# Fitting a nanobody to the OCT domain of Obg

A surface that mixes oily side chains with amides, acids and exposed backbone poses a chemical problem: a binder must cover the nonpolar parts while compensating polar groups for the water they lose. The target here, the OCT domain of the GTPase Obg from Ureaplasma parvum serovar 3, offers such a surface where a helix lies beside a strand.

Target sequence: KSKELDKTIEIIKVDDHIFEVFGEYLKYWAHRIPLKTQDNLIRFNQKLQSINFNQQLLQAGAVAGDSIKIYDITLEFEE

Starting nanobody: EVQLVESGGGVVQPGGSLRLSCAASGFTLDFYVVYWYRQAAGIERELIASIMPGSFAYYVDSVKGRFTISRDNSENTMYLQMNSLRAEDTGLYYCAAKELDGPDVGGGLTYWGQGTLVTVSS

Structure prediction before any mutation:
């Protein structure tokens, strides 16, 4: 029996220009998609798109250049 | 025809700064992922930074906080601002581009520039 991952996320601004993101779905993929290859960067982006990640960051007040921490991954937000 | 041309490499002292450029022709940056790689002598080329248009920029730990990708869509050019340079940053720097299309991403071609040399020495 497979169980679908909960796709909800919590976005917390932890400092000026720094957000942390939590959630079962992103935690699962962040641990399984190492970002040091061209294809895996694109695959991880597809996971972010599937939950409308950029819009959620915009609604939380993120602007281009802000640091977004997703567990062990750090990204720089691009609008 | 897709073409990438890097420029801006040179010789700098440790702690110095350089800005590399990657000028693109034959495509618009909006639909391509741009990557920066570097290659030290005797070592395989390594990914150091990338920018996913409309999503994020990613940096490996060794350059995070010191290097910044940016782009100027009006000039169809990507930049890599390199600050606090160290001797370990010496190498050939390449930009690369891959078209961002479809949910099945395997098998696509990566276009490479010819590289620009960065030497960090006292």
């Amino acid at each position: 029996k497979s169980k679908e991952l909960d796709k909800t996320i919590e976005i917390i601004k932890v400092d000026d220009h720094i957000f942390e993101v939590f959630g079962e779905y992103l935690k699962y993929w962040a641990h399984r998609i190492p970002l040091k290859t061209q294809d895996n960067l694109i695959r991880f982006n597809q996971k972010l798109q599937s939950i409308n990640f950029n819009q959620q960051l915009l609604q939380a007040g993120a602007v281009a250049g802000d640091s977004i921490k997703i567990y062990d991954i750090t990204l720089e937000f691009e609008e | 025809e897709v073409q990438l041309v890097e420029s801006g490499g040179g010789v700098v002292q440790p702690g110095g700064s350089l800005r590399l450029s990657c000028a693109a022709s034959g495509f618009t940056l909006d639909f391509y992922v741009v990557y920066w790689y570097r290659q030290a002598a005797g070592i395989e080329r390594e990914l150091i930074a990338s920018i996913m248009p409309g999503s994020f920029a990613y940096y490996v730990d060794s350059v995070k906080g010191r290097f910044t990708i940016s782009r100027d869509n009006s000039e169809n050019t990507m930049y890599l601002q390199m600050n606090s340079l160290r001797a370990e940053d010496t190498g050939l720097y390449y930009c690369a581009a891959k078209e961002l299309d479809g949910p099945d991403v395997g098998g696509g071609l990566t276009y490479w520039g010819q590289g620009t040399l960065v030497t960090v020495s006292s």

All structures and binding outcomes below are computational estimates, with no measurement behind them. Each variant is built on and compared with the template, the best design so far. Numbering is sequential along each chain and follows no antibody scheme.

## S to Y at position 50, S to D at 55, F to I at 56

This CDR2 variant is predicted to bind much more weakly. In the template, S50 grazes target L41, S55 hydrogen-bonds to target N45, and F56 nestles among target L41, N45, L48 and L75. The variant cannot be placed reliably, and no single mutation can be blamed.

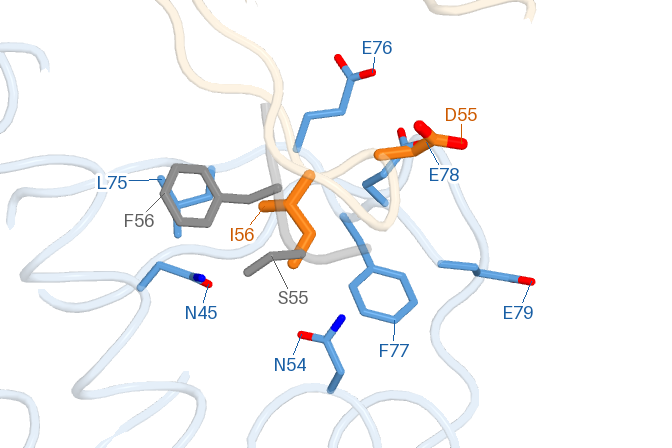
S to D at 55 and F to I at 56 are overlaid on the template's pose, with old side chains gray, new ones orange and target residues, including N45, L75 and E78, blue. In every panel, a dashed line is a polar contact in that particular model; some don't hold up in repeat predictions, and the text doesn't count them.

## S to M at position 50, P to L at 103

The calculation disfavors this pair. M50 reaches target L41, but the backbone hydrogen bond from CDR3 position 103 to target Q46 disappears. In CDR1, V33 and Y35 lose contacts, suggesting that methionine may displace its neighbors.

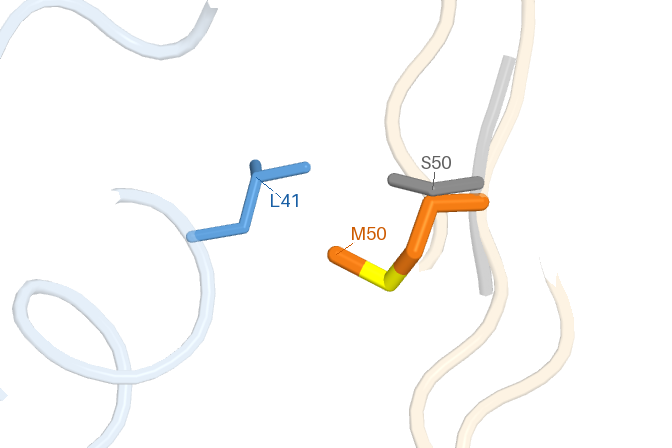
S to M at 50 is shown beside target L41.

## Y to N at position 35, F to S at 56, A to H at 96

The result is a far poorer predicted binder, with no dependable pose. Small polar groups replace two rings that rest on target L41, while CDR3 position 96, at the fringe of target Q38, grows. Lost nonpolar packing is a plausible cause.

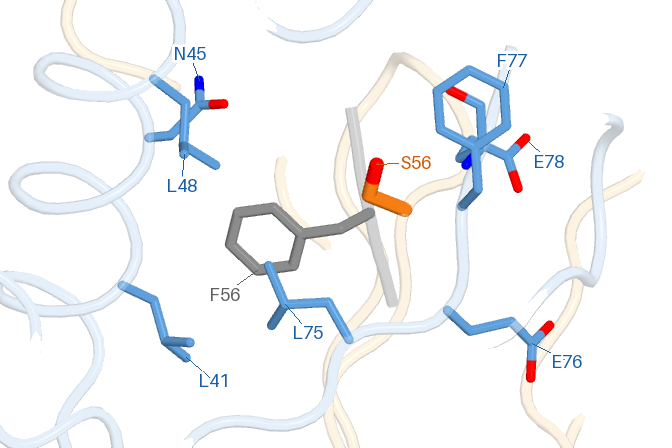
F to S at 56 is overlaid on the template's pose near target L41, N45, L48 and L75.

## Y to F at position 58, V to P at 105

Predicted binding is essentially unchanged, so the template stays. In CDR2, F58 covers target L35, L41 and L75 as tyrosine does, suggesting that the hydroxyl is dispensable. In CDR3, P105 settles against target I42 and Q46 without evident benefit.

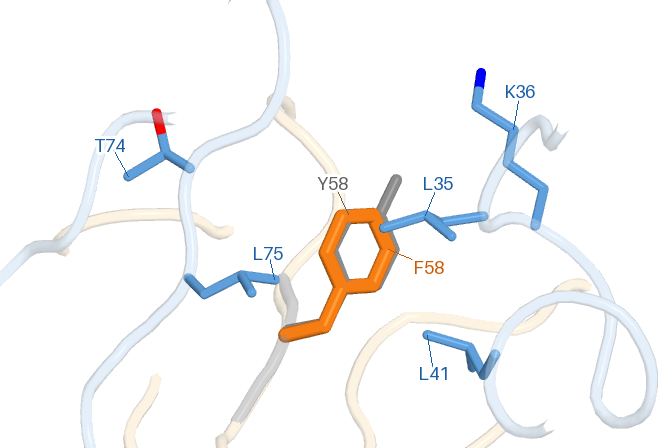
Y to F at 58 appears with target L35, L41 and L75.

## G to R at position 54

This variant is predicted to bind more tightly and becomes the template. The CDR2 residue keeps its backbone hydrogen bond to target N54 and adds a side chain that lies against target E79. A positive charge probably suits this acidic end of the target, although R54 forms no modelled salt bridge.

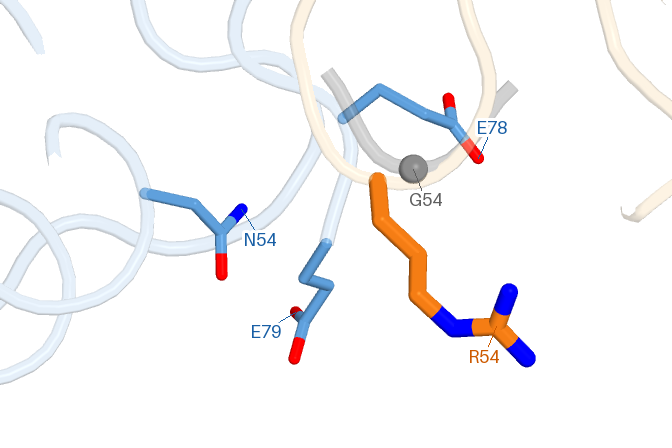
G to R at 54 is drawn with target N54, E78 and E79.

## S to G at position 55

Glycine is strongly disfavored by the calculation, and the binding geometry becomes uncertain. S55 hydrogen-bonds to target N45 and pairs its backbone with that of target E78. Glycine removes the hydroxyl and adds flexibility, which could undermine both interactions.

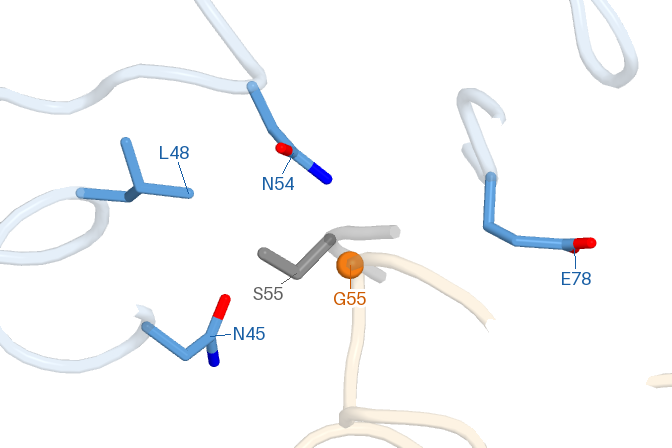
S to G at 55 is seen near target N45 and E78.

## S to H at position 55, V to Y at 105

Together these give a much poorer predicted binder. H55 keeps the backbone pairing but presses on target N45 and Q49 without serine's side-chain hydrogen bond. Binder F56 trades target L41 and N45 for F53 and N54, hinting that histidine's bulk shifts CDR2. Binder Y105 adds contact with target Q46, but its effect cannot be separated.

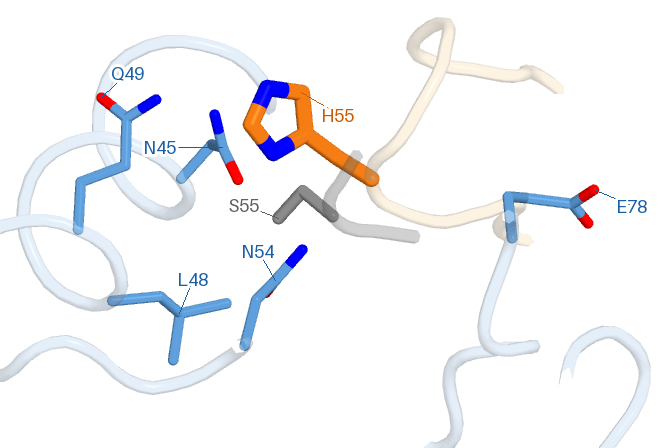
S to H at 55 is shown among target N45, Q49 and E78.

## V to G at position 105

The calculation is indifferent to this mutation, which is not kept. Valine's packing against target I42 dwindles to a glancing touch, so that contact appears to contribute little.

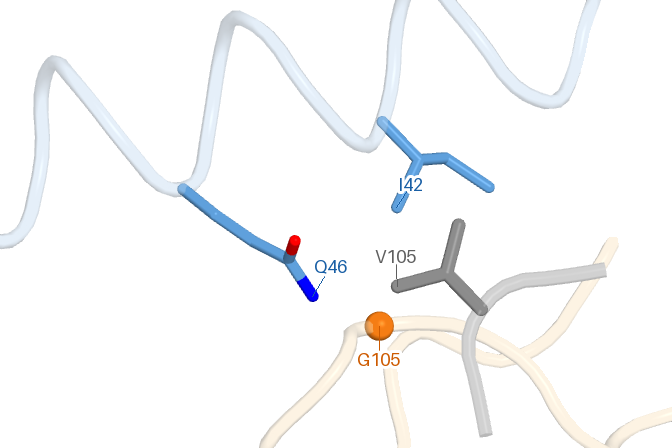
V to G at 105 appears near target I42 and Q46, with the old binder overlaid on the new pose.

## I to Y at position 51, S to Q at 55, A to Y at 57

Predicted binding holds level, and the template is retained. Q55 hydrogen-bonds to target N54 in place of N45. Both tyrosines lie against target E78, with Y51 also hydrogen-bonding to it, and CDR2 keeps its backbone pairing. Losses may offset these gains: binder R54 leaves target E79, and binder Y59 loses its hydrogen bond to target E76.

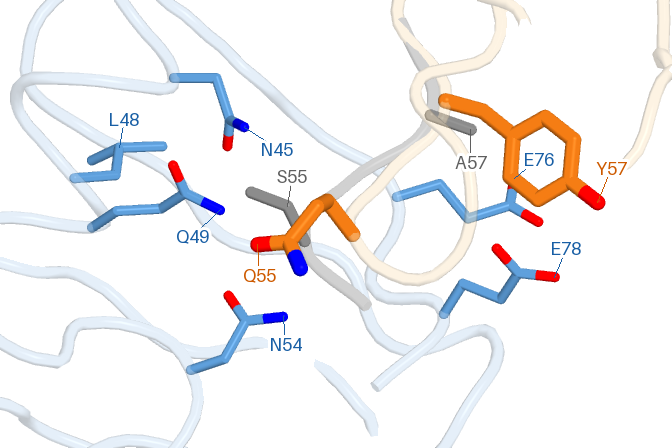
S to Q at 55 and A to Y at 57 are drawn with target N45, N54, E76 and E78.

## F to G at position 56, A to K at 57, L to H at 100

This combination is predicted to bind far more weakly and yields no trustworthy complex. In the template, A57 pairs with target E76 through its backbone, and L100 in CDR3 only brushes the helix. Removing the well-packed F56 ring is the likeliest cause, though it is not isolated.

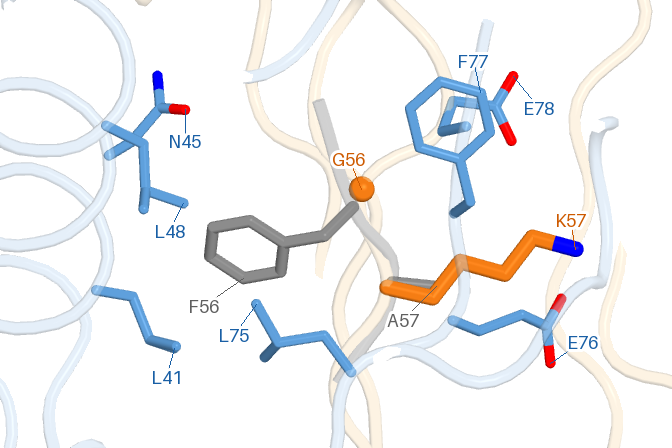
F to G at 56 and A to K at 57 are overlaid on the template's pose near target L41, L48, L75 and E76.

## Y to F at position 35, Y to L at 58, G to F at 106

The calculation favors this variant, and all three mutations carry forward. Where glycine hardly reaches the target, F106 in CDR3 spreads across target D39, I42, R43 and Q46, and binder G107 gains a backbone hydrogen bond to target D39. F35 keeps its packing but gives up a hydrogen bond to the backbone of target Q38, while L58 loses target L41. The new CDR3 surface plausibly outweighs those losses, but the mutations are judged only together.

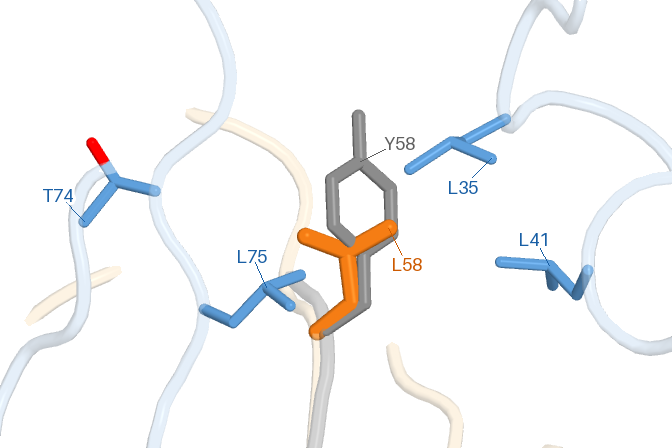
Y to L at 58 is seen with target L35, L41 and L75.

## T to E at position 110

Glutamate makes a far poorer predicted binder. This CDR3 residue still hydrogen-bonds to target Q38 but no longer packs against it, and binder V33, F56 and F106 each lose a helix contact. The longer, negative side chain may unsettle the fit near acidic target D39.

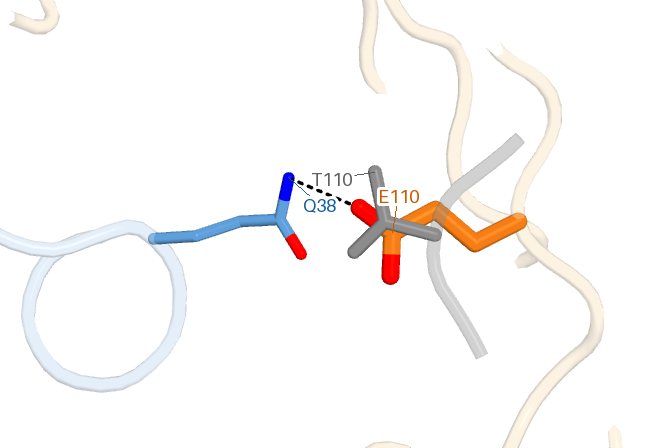
T to E at 110 is shown beside target Q38.

## K to R at position 98

Arginine is predicted to bind about as well as lysine and is not adopted. It preserves the CDR3 salt bridge to target D39 while exchanging contact with target I42 for packing and a hydrogen bond at target Q38.

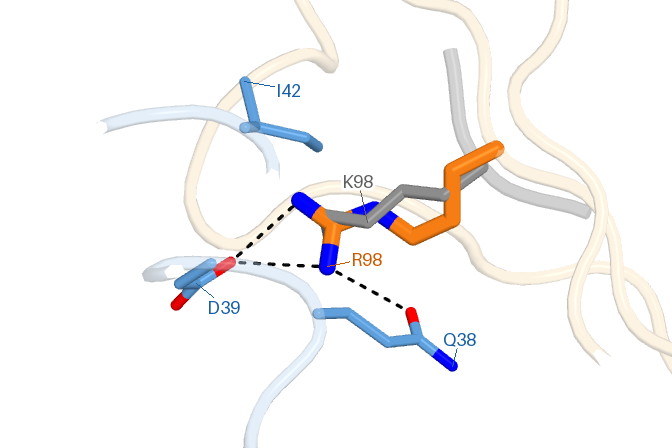
K to R at 98 appears with target Q38, D39 and I42.

## K to V at position 98

The calculation heavily disfavors valine and finds no convincing placement. Short and uncharged, it cannot form lysine's salt bridge to target D39. Since arginine is tolerated, this position seems to need a positive charge with reach.

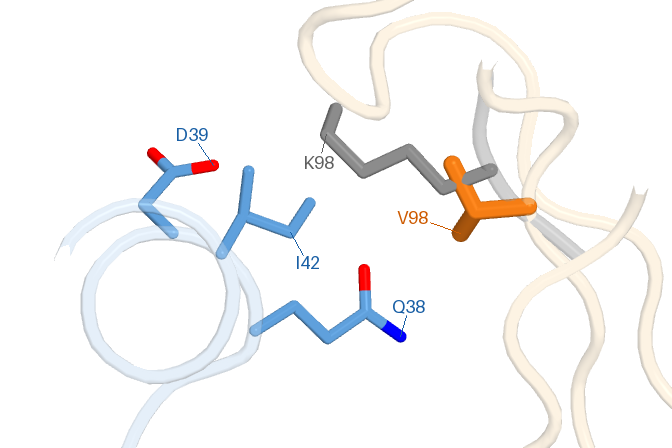
K to V at 98 is drawn with target Q38, D39 and I42.

## F to M at position 35, S to K at 55

Much weaker binding is predicted, with the pose unresolved. A flexible chain replaces the CDR1 ring resting on target Q38 and L41, and a long cation replaces the serine bonded to target N45. Either could be responsible.

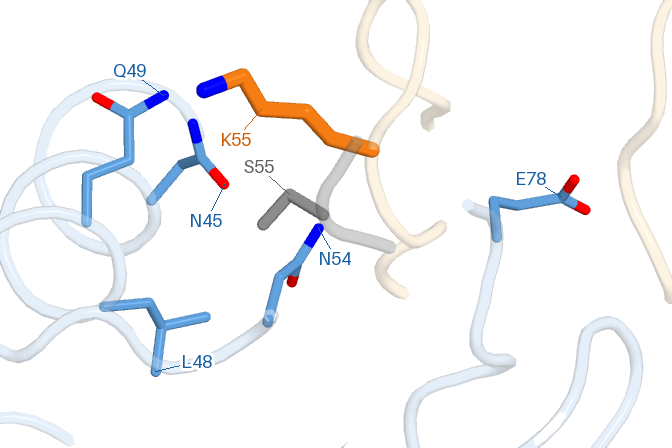
S to K at 55 is seen among target N45, Q49, N54 and E78.

## V to A at position 33, L to Y at 58

This pair gives a better predicted binder and becomes the template. The restored Y58 regains target L41 alongside L35 and L75, while A33 in CDR1 still touches target I42. Fuller coverage of the leucines may help, as may reduced crowding at position 33.

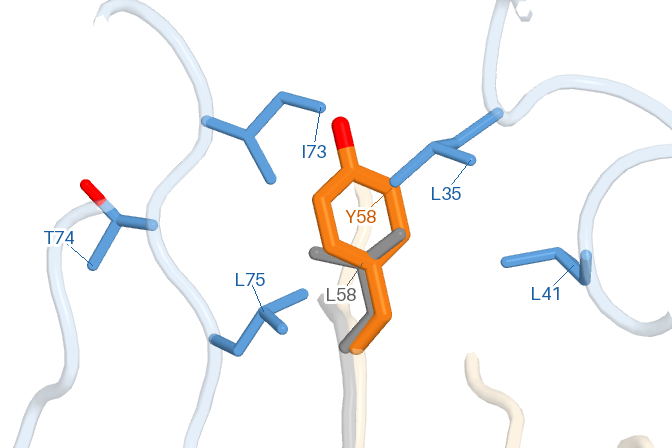
L to Y at 58 is shown with target L35, L41 and L75.

## A to L at position 33

With leucine, the nanobody is predicted to bind more weakly, so alanine stays. L33 still meets target I42, but binder M52 loses that residue and binder K98 loses its salt bridge to target D39. The extra bulk probably pushes useful neighbors away.

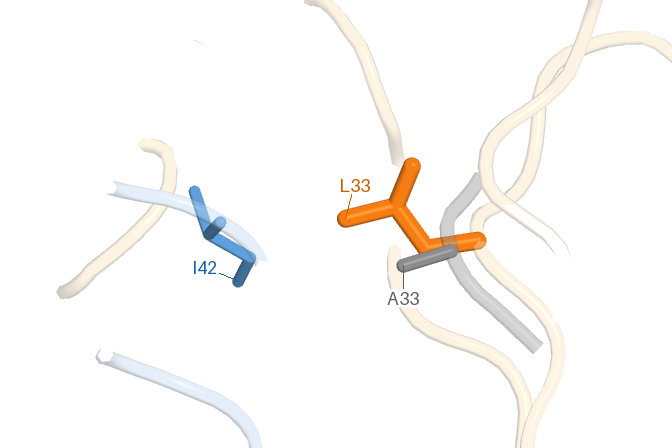
A to L at 33 appears beside target I42.

## The final design and what this target wants

The best design overall carries V to A at position 33, Y to F at 35, G to R at 54 and G to F at 106. It is predicted to bind far more tightly than the start, with a confidently modelled interface.

Final sequence: EVQLVESGGGVVQPGGSLRLSCAASGFTLDFYAVFWYRQAAGIERELIASIMPRSFAYYVDSVKGRFTISRDNSENTMYLQMNSLRAEDTGLYYCAAKELDGPDVFGGLTYWGQGTLVTVSS

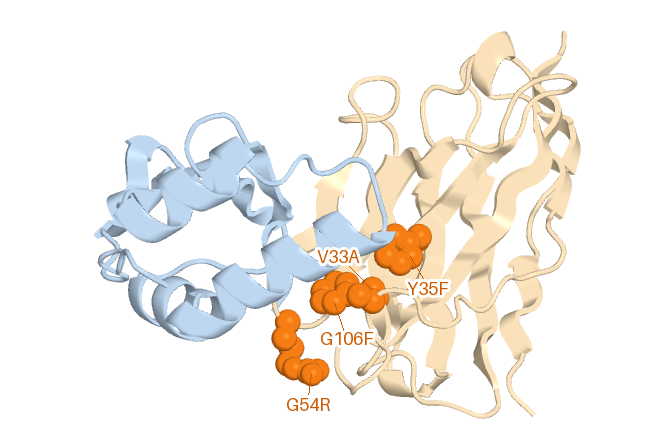
The final complex shows the target in pale blue and the binder in pale orange, with side chains that differ from the start as orange spheres.

In CDR2, the predictions favor aromatic rings at 56 and 58 over the target's leucines, with backbone pairing from 55 and 57 to target E78 and E76. Serine suits position 55, although glutamine is tolerated in one combination, and arginine is preferred to glycine at 54.

Along the target helix, they favor a long positive side chain at binder position 98, threonine at 110 and a small residue at 33. Rings at 35 and 106 also appear to fit, on evidence from combined mutations. They argue against glycine at 55, glutamate at 110, bulk at 33 and losing the charge at 98, and they disfavor every combination tried that removes F56.